# A nanobody meets a *Streptomyces* reductase domain, one step at a time

The target is the catalytic N-terminal domain of a pyrroline-5-carboxylate reductase family protein from *Streptomyces*; enzymes of this family make proline. The binder is a nanobody, a single antibody domain that mostly grips its target with three loops, CDR1 to CDR3.

Target sequence: MSTVAVLGTGIVGITLATGFARAGHTVLVGSGHPDRPQEALSGTGVRVVAHADAAGAADVVFNATPGEVAAQFLGGLAAALRGRVLADVSNAAVRGPDGFPTGPLDPNTSVAEEIQRALPDTRVVKTLNTMDQRVMTDPSVLPTPPTAFLAGDDPTAKAAVSALLHDVGWHNDWLLDLGPLTAARALESSYVMLGPIIQRYGFAPFSLAIAH

Starting nanobody sequence: QVQLVESGGGSVQAGGSLRLSCAASGNSFSEFVFGWFRQGPGKEREGVASISVYFDSAYYTDSVKGRFTISQDNAKNTIYLQMNSLKPEDTAMYFCAGRPLYKPGGFGPEKYDYWGRGTQVTVSS

A model of the two together, with the target as the first chain:
Amino acid sequence: MSTVAVLGTGIVGITLATGFARAGHTVLVGSGHPDRPQEALSGTGVRVVAHADAAGAADVVFNATPGEVAAQFLGGLAAALRGRVLADVSNAAVRGPDGFPTGPLDPNTSVAEEIQRALPDTRVVKTLNTMDQRVMTDPSVLPTPPTAFLAGDDPTAKAAVSALLHDVGWHNDWLLDLGPLTAARALESSYVMLGPIIQRYGFAPFSLAIAH
Amino acid sequence: QVQLVESGGGSVQAGGSLRLSCAASGNSFSEFVFGWFRQGPGKEREGVASISVYFDSAYYTDSVKGRFTISQDNAKNTIYLQMNSLKPEDTAMYFCAGRPLYKPGGFGPEKYDYWGRGTQVTVSS
Repeated sequence: MSTVAVLGTGIVGITLATGFARAGHTVLVGSGHPDRPQEALSGTGVRVVAHADAAGAADVVFNATPGEVAAQFLGGLAAALRGRVLADVSNAAVRGPDGFPTGPLDPNTSVAEEIQRALPDTRVVKTLNTMDQRVMTDPSVLPTPPTAFLAGDDPTAKAAVSALLHDVGWHNDWLLDLGPLTAARALESSYVMLGPIIQRYGFAPFSLAIAH
Repeated sequence: QVQLVESGGGSVQAGGSLRLSCAASGNSFSEFVFGWFRQGPGKEREGVASISVYFDSAYYTDSVKGRFTISQDNAKNTIYLQMNSLKPEDTAMYFCAGRPLYKPGGFGPEKYDYWGRGTQVTVSS
């Protein structure tokens, strides 16, 4: 079993942390306020610590902080992230007043690529950004197989992330490696679909999937 | 189905700060967009800021950008409005409002289904 760090205490961060802890991993959640209680993590065995302490102790670090500020935020953790595998699950978009994405922030790059530029010694993988958070650590809630995409330049980093996804219920046949990190542009652009999906189907779990 | 209760209003001199709170009770806090609205004397109710809880995404009217910050605390089902650098023209009754995220949206008060009773903010010269 691995040590997993999850940076961010929002709904996605809590979901990832709880899921990996349930799978038997040691989980550290990074927070800007590590002394504040996190009631959603009560009874899970998950520890809340400062971001740098979580990142520096982990075999794999998940970024669950807002994508719009992720590169600047993670750039401040470069020493702790040196040589580490970083799985970025975040999205960024131009947004309307509802918070719904209406377009990519910059179509000529991606959050994941900006993170990699800010952290040249970190092994960045893009994944889990194309689904409702409830699917990320429990894909079997959906009646049809969802797809978890991966993009990244380091094959061993993608393998490490894939092993963790397997531990939370992702079958190997449901993982789709899209190759280099530049594929994150397409994955993050698909985020624009979430508004129409939620408006059409309500607040039910959903995911993109490749029918083939 | 949400009930909203505002607090934190009061009187302050220009340049001061206030923090408004909106406690939400009822179902599914994370499925809502919450907004702060205000109504000055003889004026129509106007949007100030909104937050989509699911996306953790804030939106502001131009007159408050850089001075006001909307935020959320999911553990307490509470929305905050931190108001800095207050001006006399910010004097108004401030209302918290909510609507389900999945409804077609906008920033106008007619789009919001649930309303608090309001809290008064008075900014003196």

Residues are numbered sequentially along each chain. Structures and binding outcomes here are all computed, not measured, and any of them could be mistaken.

The site on the target has two main parts. One is a loop running from Arg95 to Phe100, with the acidic Asp98 in the middle. The other is a helical stretch containing Leu194, Ile198, Gln199 and Arg200, which leads into Gly202 and Phe203. Asp132 sits in another nearby loop.

In the starting model, the nanobody's CDR2 covers much of the first loop. The side chains of Ser50 and Ser52 hydrogen-bond to the backbone of the target's Pro97 and Asp98, while Phe55 rests against Gly99 and Phe100. CDR3 adds Arg99, Leu101 and Tyr102, and Glu31 in CDR1 lies against Phe203.

## 1. Arg99 to Tyr

In CDR3, Arg99 forms a salt bridge with the target's Asp98. This mutation gives up that charge pairing for a neutral aromatic ring.

Checked Arg99 to Tyr in silico; it looks like a large binder upgrade, and it enters the template.

Tyr99 makes only slight contact with Asp98. Instead, the binder's Val33 and Phe107 now pack against that aspartate, while Phe55 loses Ile198. Charge alone would argue against this swap, and the contacts only partly explain the predicted gain. Perhaps the neutral side chain lets its neighbors settle closer.

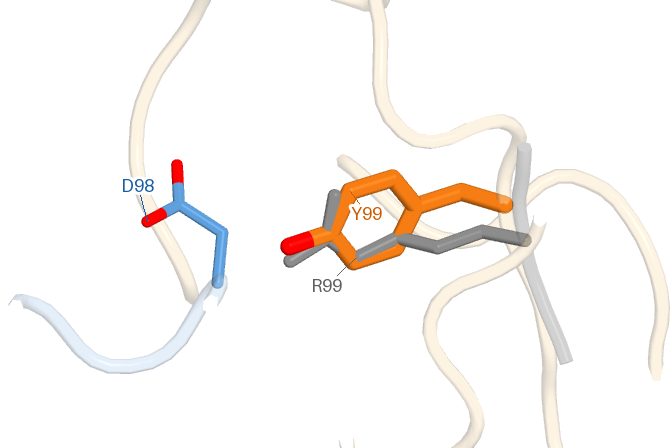
Close-up of Arg99 to Tyr beside the target's Asp98, with the old side chain in gray, the new one in orange and the target residue in blue. Only one of the repeated predictions is pictured each time, with dashes for its possible hydrogen bonds; the text goes by what most predictions agree on, which may be fewer bonds.

## 2. Asp56 to Gly, Ser57 to Val, Phe107 to Asn

Asp56 in CDR2 has no lasting contact with the target. Its neighbor Ser57 lightly meets Arg95 and Gly99, and Phe107 in CDR3 packs on Pro97 and Asp98.

Our model estimated that the three mutations together strongly diminished binding, so the template is unchanged.

Val57 packs more firmly on Arg95 and Gly99, but Asn107 keeps only Pro97, and Ser50 loses its hydrogen bond to the Pro97 backbone. Tyr54 and Leu101 pick up Ile198 and Phe203, respectively. A likely weakness is Asn107, which is smaller and more polar than phenylalanine and so suits a proline surface less well. The three changes were not separated, though.

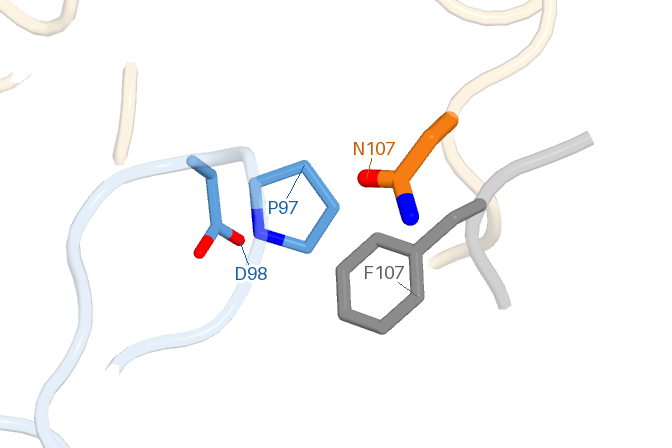
Close-up of Phe107 to Asn near the target's Pro97 and Asp98.

## 3. Tyr102 to Arg, Pro104 to Gly

Both residues are in CDR3. Tyr102 packs on the target's Ile198 and Gly202, and Pro104 lightly touches Gln199.

Tyr102 to Arg with Pro104 to Gly vs. the template: predicted stronger. Both mutations are carried forward.

Arg102 keeps Ile198 and Gly202, adds Gln199, and its side chain hydrogen-bonds to the backbone of Gln199 and Arg200. The backbone of Lys103 also bonds to Gln199. In exchange, Tyr54 loses a hydrogen bond to Asp132 and Phe107 loses Asp98. Arginine can form several hydrogen bonds at once, which probably suits this exposed target backbone, although the pair leaves Gly104's share open.

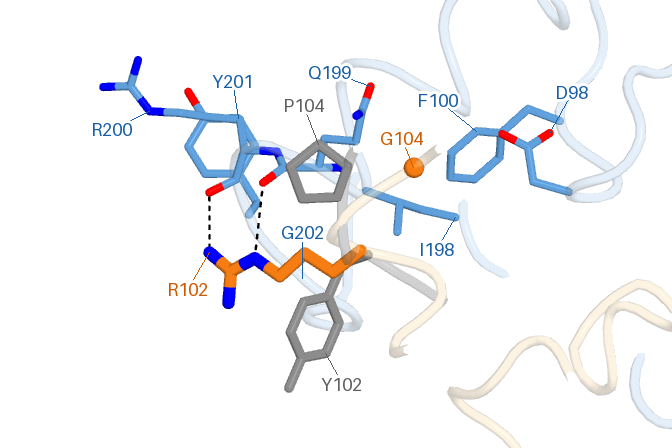
Close-up of Tyr102 to Arg and Pro104 to Gly around the target's Ile198, Gln199, Arg200 and Gly202.

## 4. Ser52 to Lys, Tyr54 to Phe, Ser57 to Phe

All three positions are in CDR2. Ser52 hydrogen-bonds to the Asp98 backbone, Tyr54 packs on Ile198 and Phe203, and Ser57 brushes Arg95 and Gly99.

Binding of this binder to the target, given these three mutations, is predicted to drop sharply. The template stays as it was.

The whole binder shifts in the model. Lys52 packs on Asp98 without the old hydrogen bond, Phe54 trades Ile198 for Leu194, and Phe57 rests on Arg95. Val33, Ser50 and Tyr59 all lose contacts with the loop at Pro97 and Asp98. Lysine and phenylalanine are much larger than the serines they replace, so crowding may be what moves CDR2.

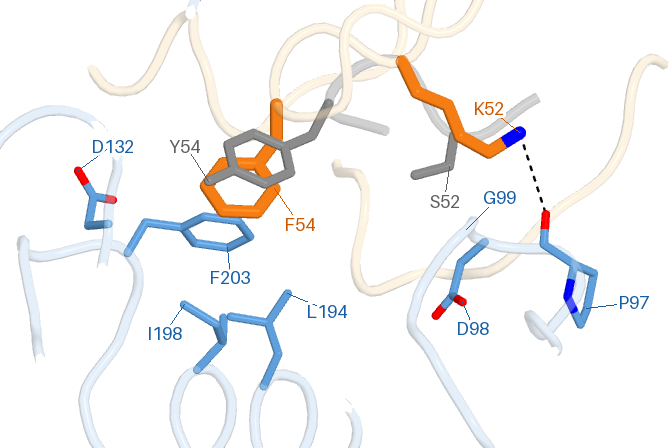
Close-up of Ser52 to Lys and Tyr54 to Phe near the target's Asp98, Leu194, Ile198 and Phe203.

## 5. Glu31 to Thr, Leu101 to Ile, Gly106 to Phe

Glu31 in CDR1 packs on Phe203. In CDR3, Leu101 reaches Asp98, Phe100 and Phe203, while Gly106 lies close to Pro97 with little real contact.

Checked this trio in silico; it looks like a large binder downgrade, and none of it is kept.

Thr31 still meets Phe203, but Ile101 loses Asp98, and Phe106 finds no lasting contact despite its size. The Lys103 backbone bond to Gln199 also disappears. A bulky ring in place of glycine may disturb CDR3, though the blame can't be assigned to one mutation.

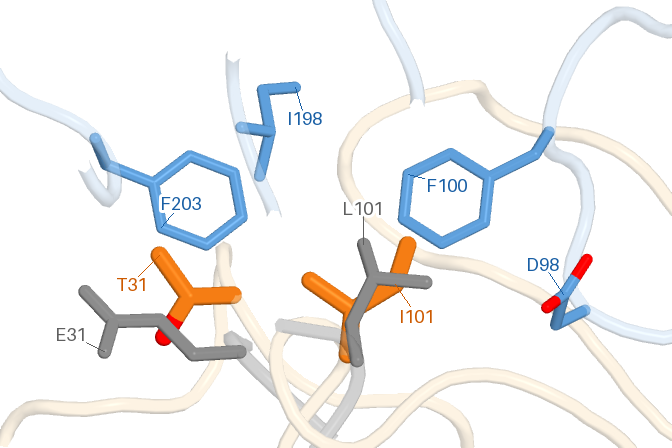
Close-up of Leu101 to Ile and Glu31 to Thr near the target's Asp98, Phe100, Ile198 and Phe203.

## 6. Glu31 to Asp, Arg102 to Lys, Phe107 to Tyr

Glu31 packs on Phe203 and Phe107 on Pro97. Arg102 holds Ile198, Gln199 and Gly202, with side-chain hydrogen bonds to the backbone of Gln199 and Arg200.

Our model estimated that this combination greatly diminished binding; the template does not change.

Asp31 and Tyr107 keep their predecessors' contacts. Lys102 keeps Ile198 and Gly202 but loses Gln199 and both backbone hydrogen bonds, and Leu101 loses Asp98 and Phe203. Lysine has the same charge as arginine but fewer groups for hydrogen bonding, which is a reasonable suspect here.

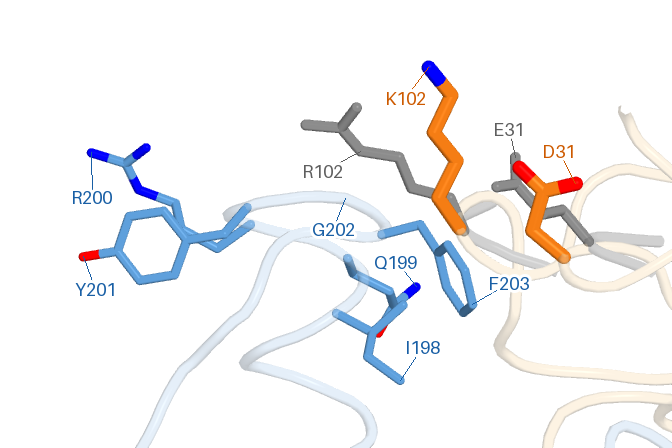
Close-up of Arg102 to Lys and Glu31 to Asp near the target's Ile198, Gln199, Arg200 and Phe203.

## 7. Ser52 to Glu, Tyr99 to Asn, Leu101 to Trp

Ser52 hydrogen-bonds to the Asp98 backbone, Tyr99 grazes the same residue, and Leu101 packs on Asp98, Phe100 and Phe203.

These three mutations vs. the template: predicted much weaker. They are dropped.

The model does not settle on a reliable placement, so the new contacts can't be read. Glutamate and tryptophan are both larger than the residues they replace, and a lack of room is one possible reason.

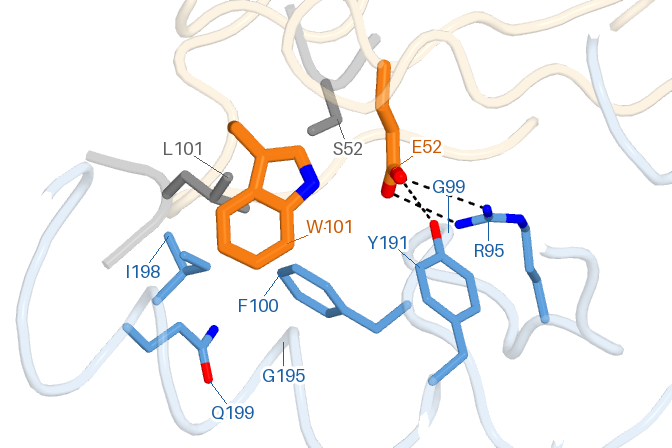
Close-up of Leu101 to Trp and Ser52 to Glu near the target's Gly99, Phe100, Ile198 and Gln199.

## 8. Ser28 to Asn, Phe55 to Leu

Ser28 in CDR1 has no steady contact. Phe55 in CDR2 packs on the target's Gly99, Phe100, Pro101 and Leu194.

Binding of this binder to the target, given the pair, is predicted to stay about level. The template is left alone.

Asn28 also touches nothing consistently. Leu55 keeps Gly99 and Phe100 but lets go of Pro101 and Leu194, while Tyr54 regains a hydrogen bond to Asp132. Leucine is smaller than phenylalanine but still nonpolar, which may be enough here.

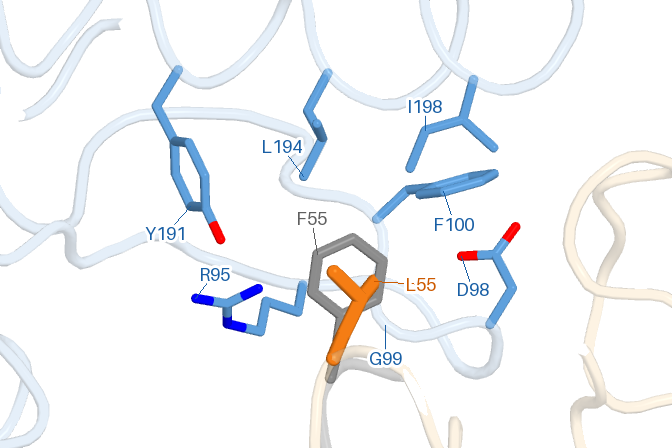
Close-up of Phe55 to Leu near the target's Gly99, Phe100 and Leu194.

## 9. Ser28 to Asn, Phe55 to Leu, Asp56 to Arg

This step repeats the previous pair and adds a charge reversal at Asp56, which has no steady contact with the target.

Checked the trio in silico; it looks like a binder upgrade, and all three mutations join the template.

Leu55 again rests on Gly99 and Phe100, and neither Asn28 nor Arg56 makes a lasting contact. Since the pair alone came out about even, the comparison points to Arg56 as the source of the predicted gain. The contacts don't show how it helps.

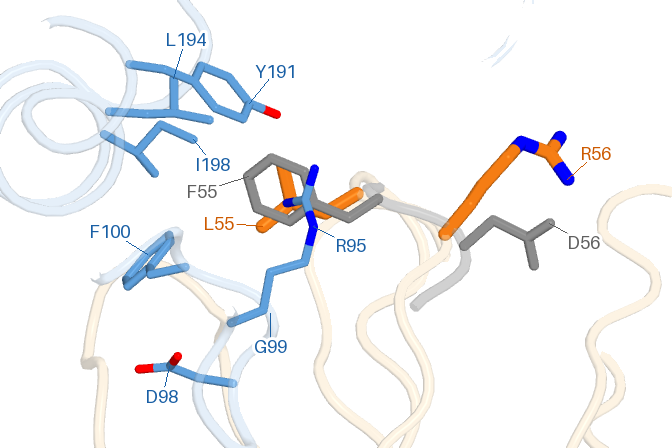
Close-up of Phe55 to Leu and Asp56 to Arg near the target's Asp98, Gly99 and Phe100.

## 10. Ser57 to Asn, Tyr99 to Trp, Leu101 to Trp

Ser57 lightly meets Arg95 and Gly99, and Tyr99 does the same with Asp98. Leu101 packs on Asp98, Phe100 and Phe203.

Our model estimated that these mutations severely diminished binding, and the template stays put.

Once more the predicted placement is too uncertain to give contacts. Two tryptophans add considerable bulk to CDR3, which may not fit, but their effects can't be told apart.

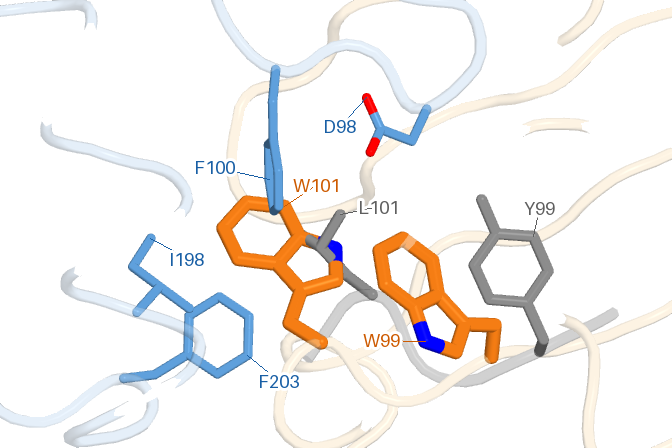
Close-up of Leu101 to Trp and Tyr99 to Trp near the target's Asp98, Phe100, Ile198 and Phe203.

## 11. Phe107 to Leu, Gly108 to Thr, Lys111 to Asp

Phe107 packs on Pro97. Gly108 and Lys111, farther along CDR3, have no steady contact with the target.

The three mutations vs. the template: predicted stronger. All are carried forward.

Leu107 still packs on Pro97, and Thr108 and Asp111 remain without lasting contacts. Leucine keeps a nonpolar surface against the proline, but that explains a contact preserved, not a gain. Which mutation helps is unclear.

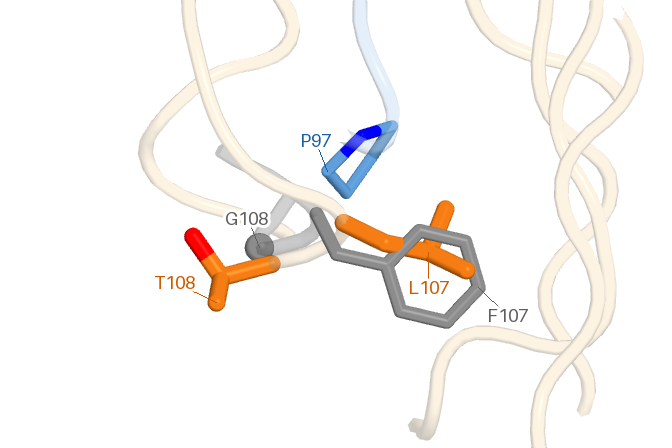
Close-up of Phe107 to Leu and Gly108 to Thr near the target's Pro97.

## 12. Glu31 to Asp, Leu101 to Ile

Glu31 packs on Phe203. Leu101 now touches Asp98, Phe100, Ile198 and Phe203.

Binding of this binder to the target, given both mutations, is predicted to drop. The template is retained.

Asp31 holds on to Phe203, but Ile101 keeps only Phe100 and Phe203. Tyr54 loses Ile198, and Arg102 loses Phe203. Isoleucine is as nonpolar as leucine but differently branched, so shape may be the problem.

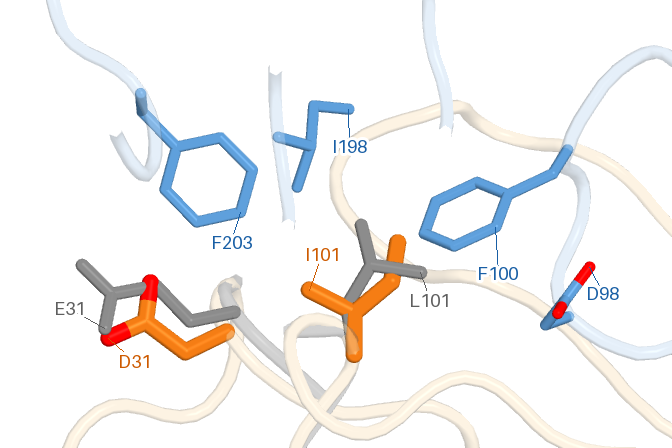
Close-up of Leu101 to Ile and Glu31 to Asp near the target's Asp98, Phe100, Ile198 and Phe203.

## 13. Ser50 to Asn, Ser57 to Gly, Gly106 to Ser

Ser50 hydrogen-bonds to the Pro97 backbone. Ser57 lightly meets Arg95 and Gly99, and Gly106 sits near Pro97.

Checked this combination in silico; it looks like a large binder downgrade, and it is set aside.

Asn50 keeps the hydrogen bond and Ser106 packs on Pro97, yet the surroundings rearrange. Ser52 moves its bond from the Asp98 backbone to that of Gly99, Val33 loses Asp98, and Leu55 trades Gly99 for Leu194. Asparagine's extra size may push CDR2 out of place.

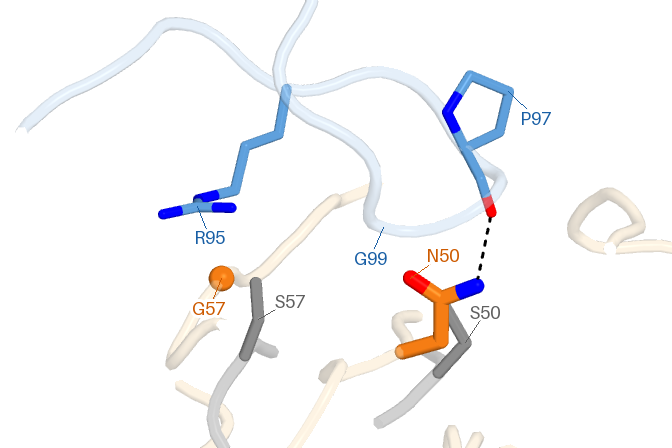
Close-up of Ser50 to Asn and Ser57 to Gly near the target's Arg95, Pro97 and Gly99.

## 14. Gly104 to Pro

This single mutation restores the proline of the starting design. Gly104 lightly touches Asp98, Phe100 and Gln199.

Our model estimated that Gly104 to Pro greatly diminished binding, so glycine stays in the template.

Pro104 packs more fully on Phe100 and Gln199, but Arg102 loses its backbone bond to Gln199, its side-chain bond to the Arg200 backbone and its packing on Gly202. Proline restricts the backbone, which probably keeps Arg102 from settling as well.

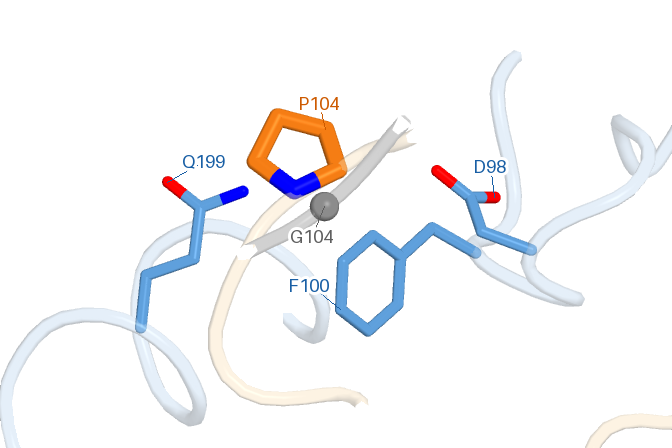
Close-up of Gly104 to Pro near the target's Asp98, Phe100 and Gln199.

## 15. Tyr54 to Gln, Tyr99 to Arg

Tyr54 packs on Ile198 and Phe203, and Tyr99 lightly touches Asp98.

The two mutations vs. the template: predicted much weaker. Neither is adopted.

Gln54 keeps Phe203 but loses Ile198. Arg99 only skims Pro97 and Asp98, without the starting design's salt bridge. Leu101 loses Asp98, and Arg102 gives up its backbone bond to Gln199. Glutamine lacks tyrosine's aromatic ring, a plausible part of the loss.

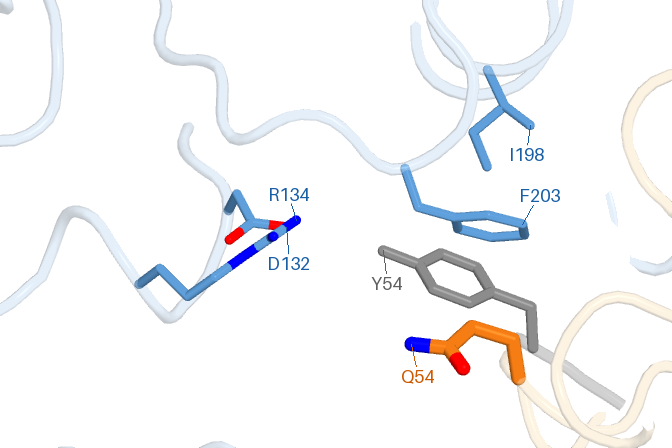
Close-up of Tyr54 to Gln near the target's Asp132, Ile198 and Phe203.

## 16. Val33 to Asn, Tyr59 to Trp, Gly106 to Ile

Val33 packs on Asp98, Tyr59 on Gly96 and Pro97, and Gly106 sits close to Pro97.

Binding of this binder to the target, given these mutations, is predicted to fall steeply. The template stands.

No dependable placement emerges, so the contacts can't explain the drop. Tryptophan and isoleucine both add bulk beside the Pro97 loop, which may be more than it can accommodate.

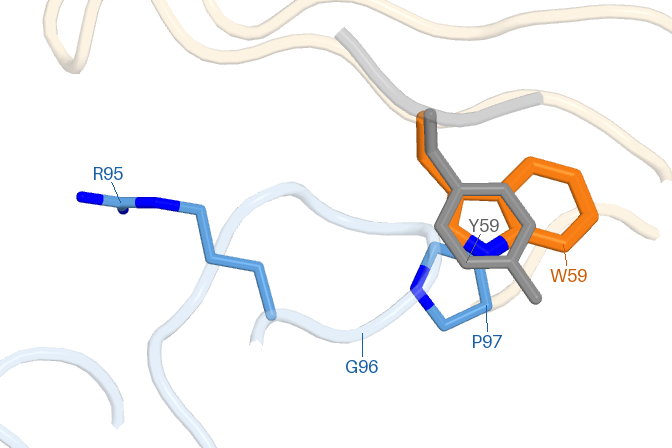
Close-up of Tyr59 to Trp near the target's Arg95, Gly96 and Pro97.

## The design that comes out on top

The best design is the template left by step 11, predicted to bind far better than the starting nanobody.

Final nanobody sequence: QVQLVESGGGSVQAGGSLRLSCAASGNNFSEFVFGWFRQGPGKEREGVASISVYLRSAYYTDSVKGRFTISQDNAKNTIYLQMNSLKPEDTAMYFCAGYPLRKGGGLTPEDYDYWGRGTQVTVSS

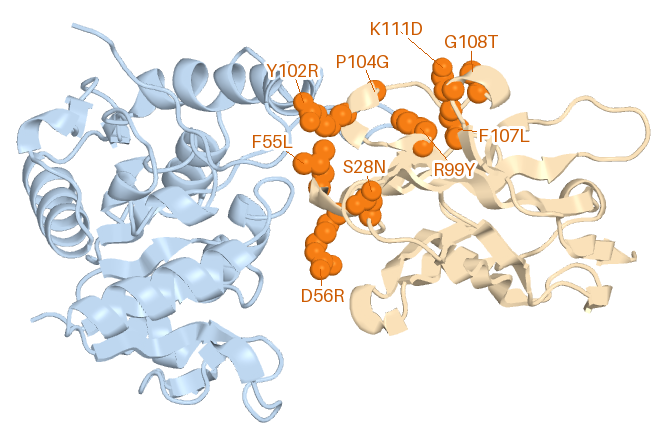
The whole final complex, with the target in pale blue, the nanobody in pale orange and the side chains that differ from the start as orange spheres.

## What this target wants from a binder

Against the Pro97 and Asp98 loop, the predictions favor small serines at binder positions 50 and 52, hydrogen-bonding to the target's backbone. Larger replacements appear only in losing combinations. Tyr59 and a nonpolar residue at 107 cover Pro97, and leucine serves there at least as part of a winning set. Position 99 favors tyrosine over the original arginine, despite the lost salt bridge.

For the surface formed by Phe100, Ile198 and Phe203, the best-supported choice at 101 is leucine; isoleucine and tryptophan appear only in sets that lose. Tyr54 adds an aromatic ring against Ile198 and Phe203. Position 55 needs a nonpolar side chain, and leucine does about as well as phenylalanine.

At the end of the helix, Arg102 suits the exposed backbone of Gln199 and Arg200, with a flexible glycine at 104 beside it. Proline at 104 is the clearest thing to avoid, because it was tested alone. Bulk at Gly106 is also suspect, though never isolated. Finally, Arg56 seems to help without touching the target, a reminder that visible contacts don't account for every predicted gain.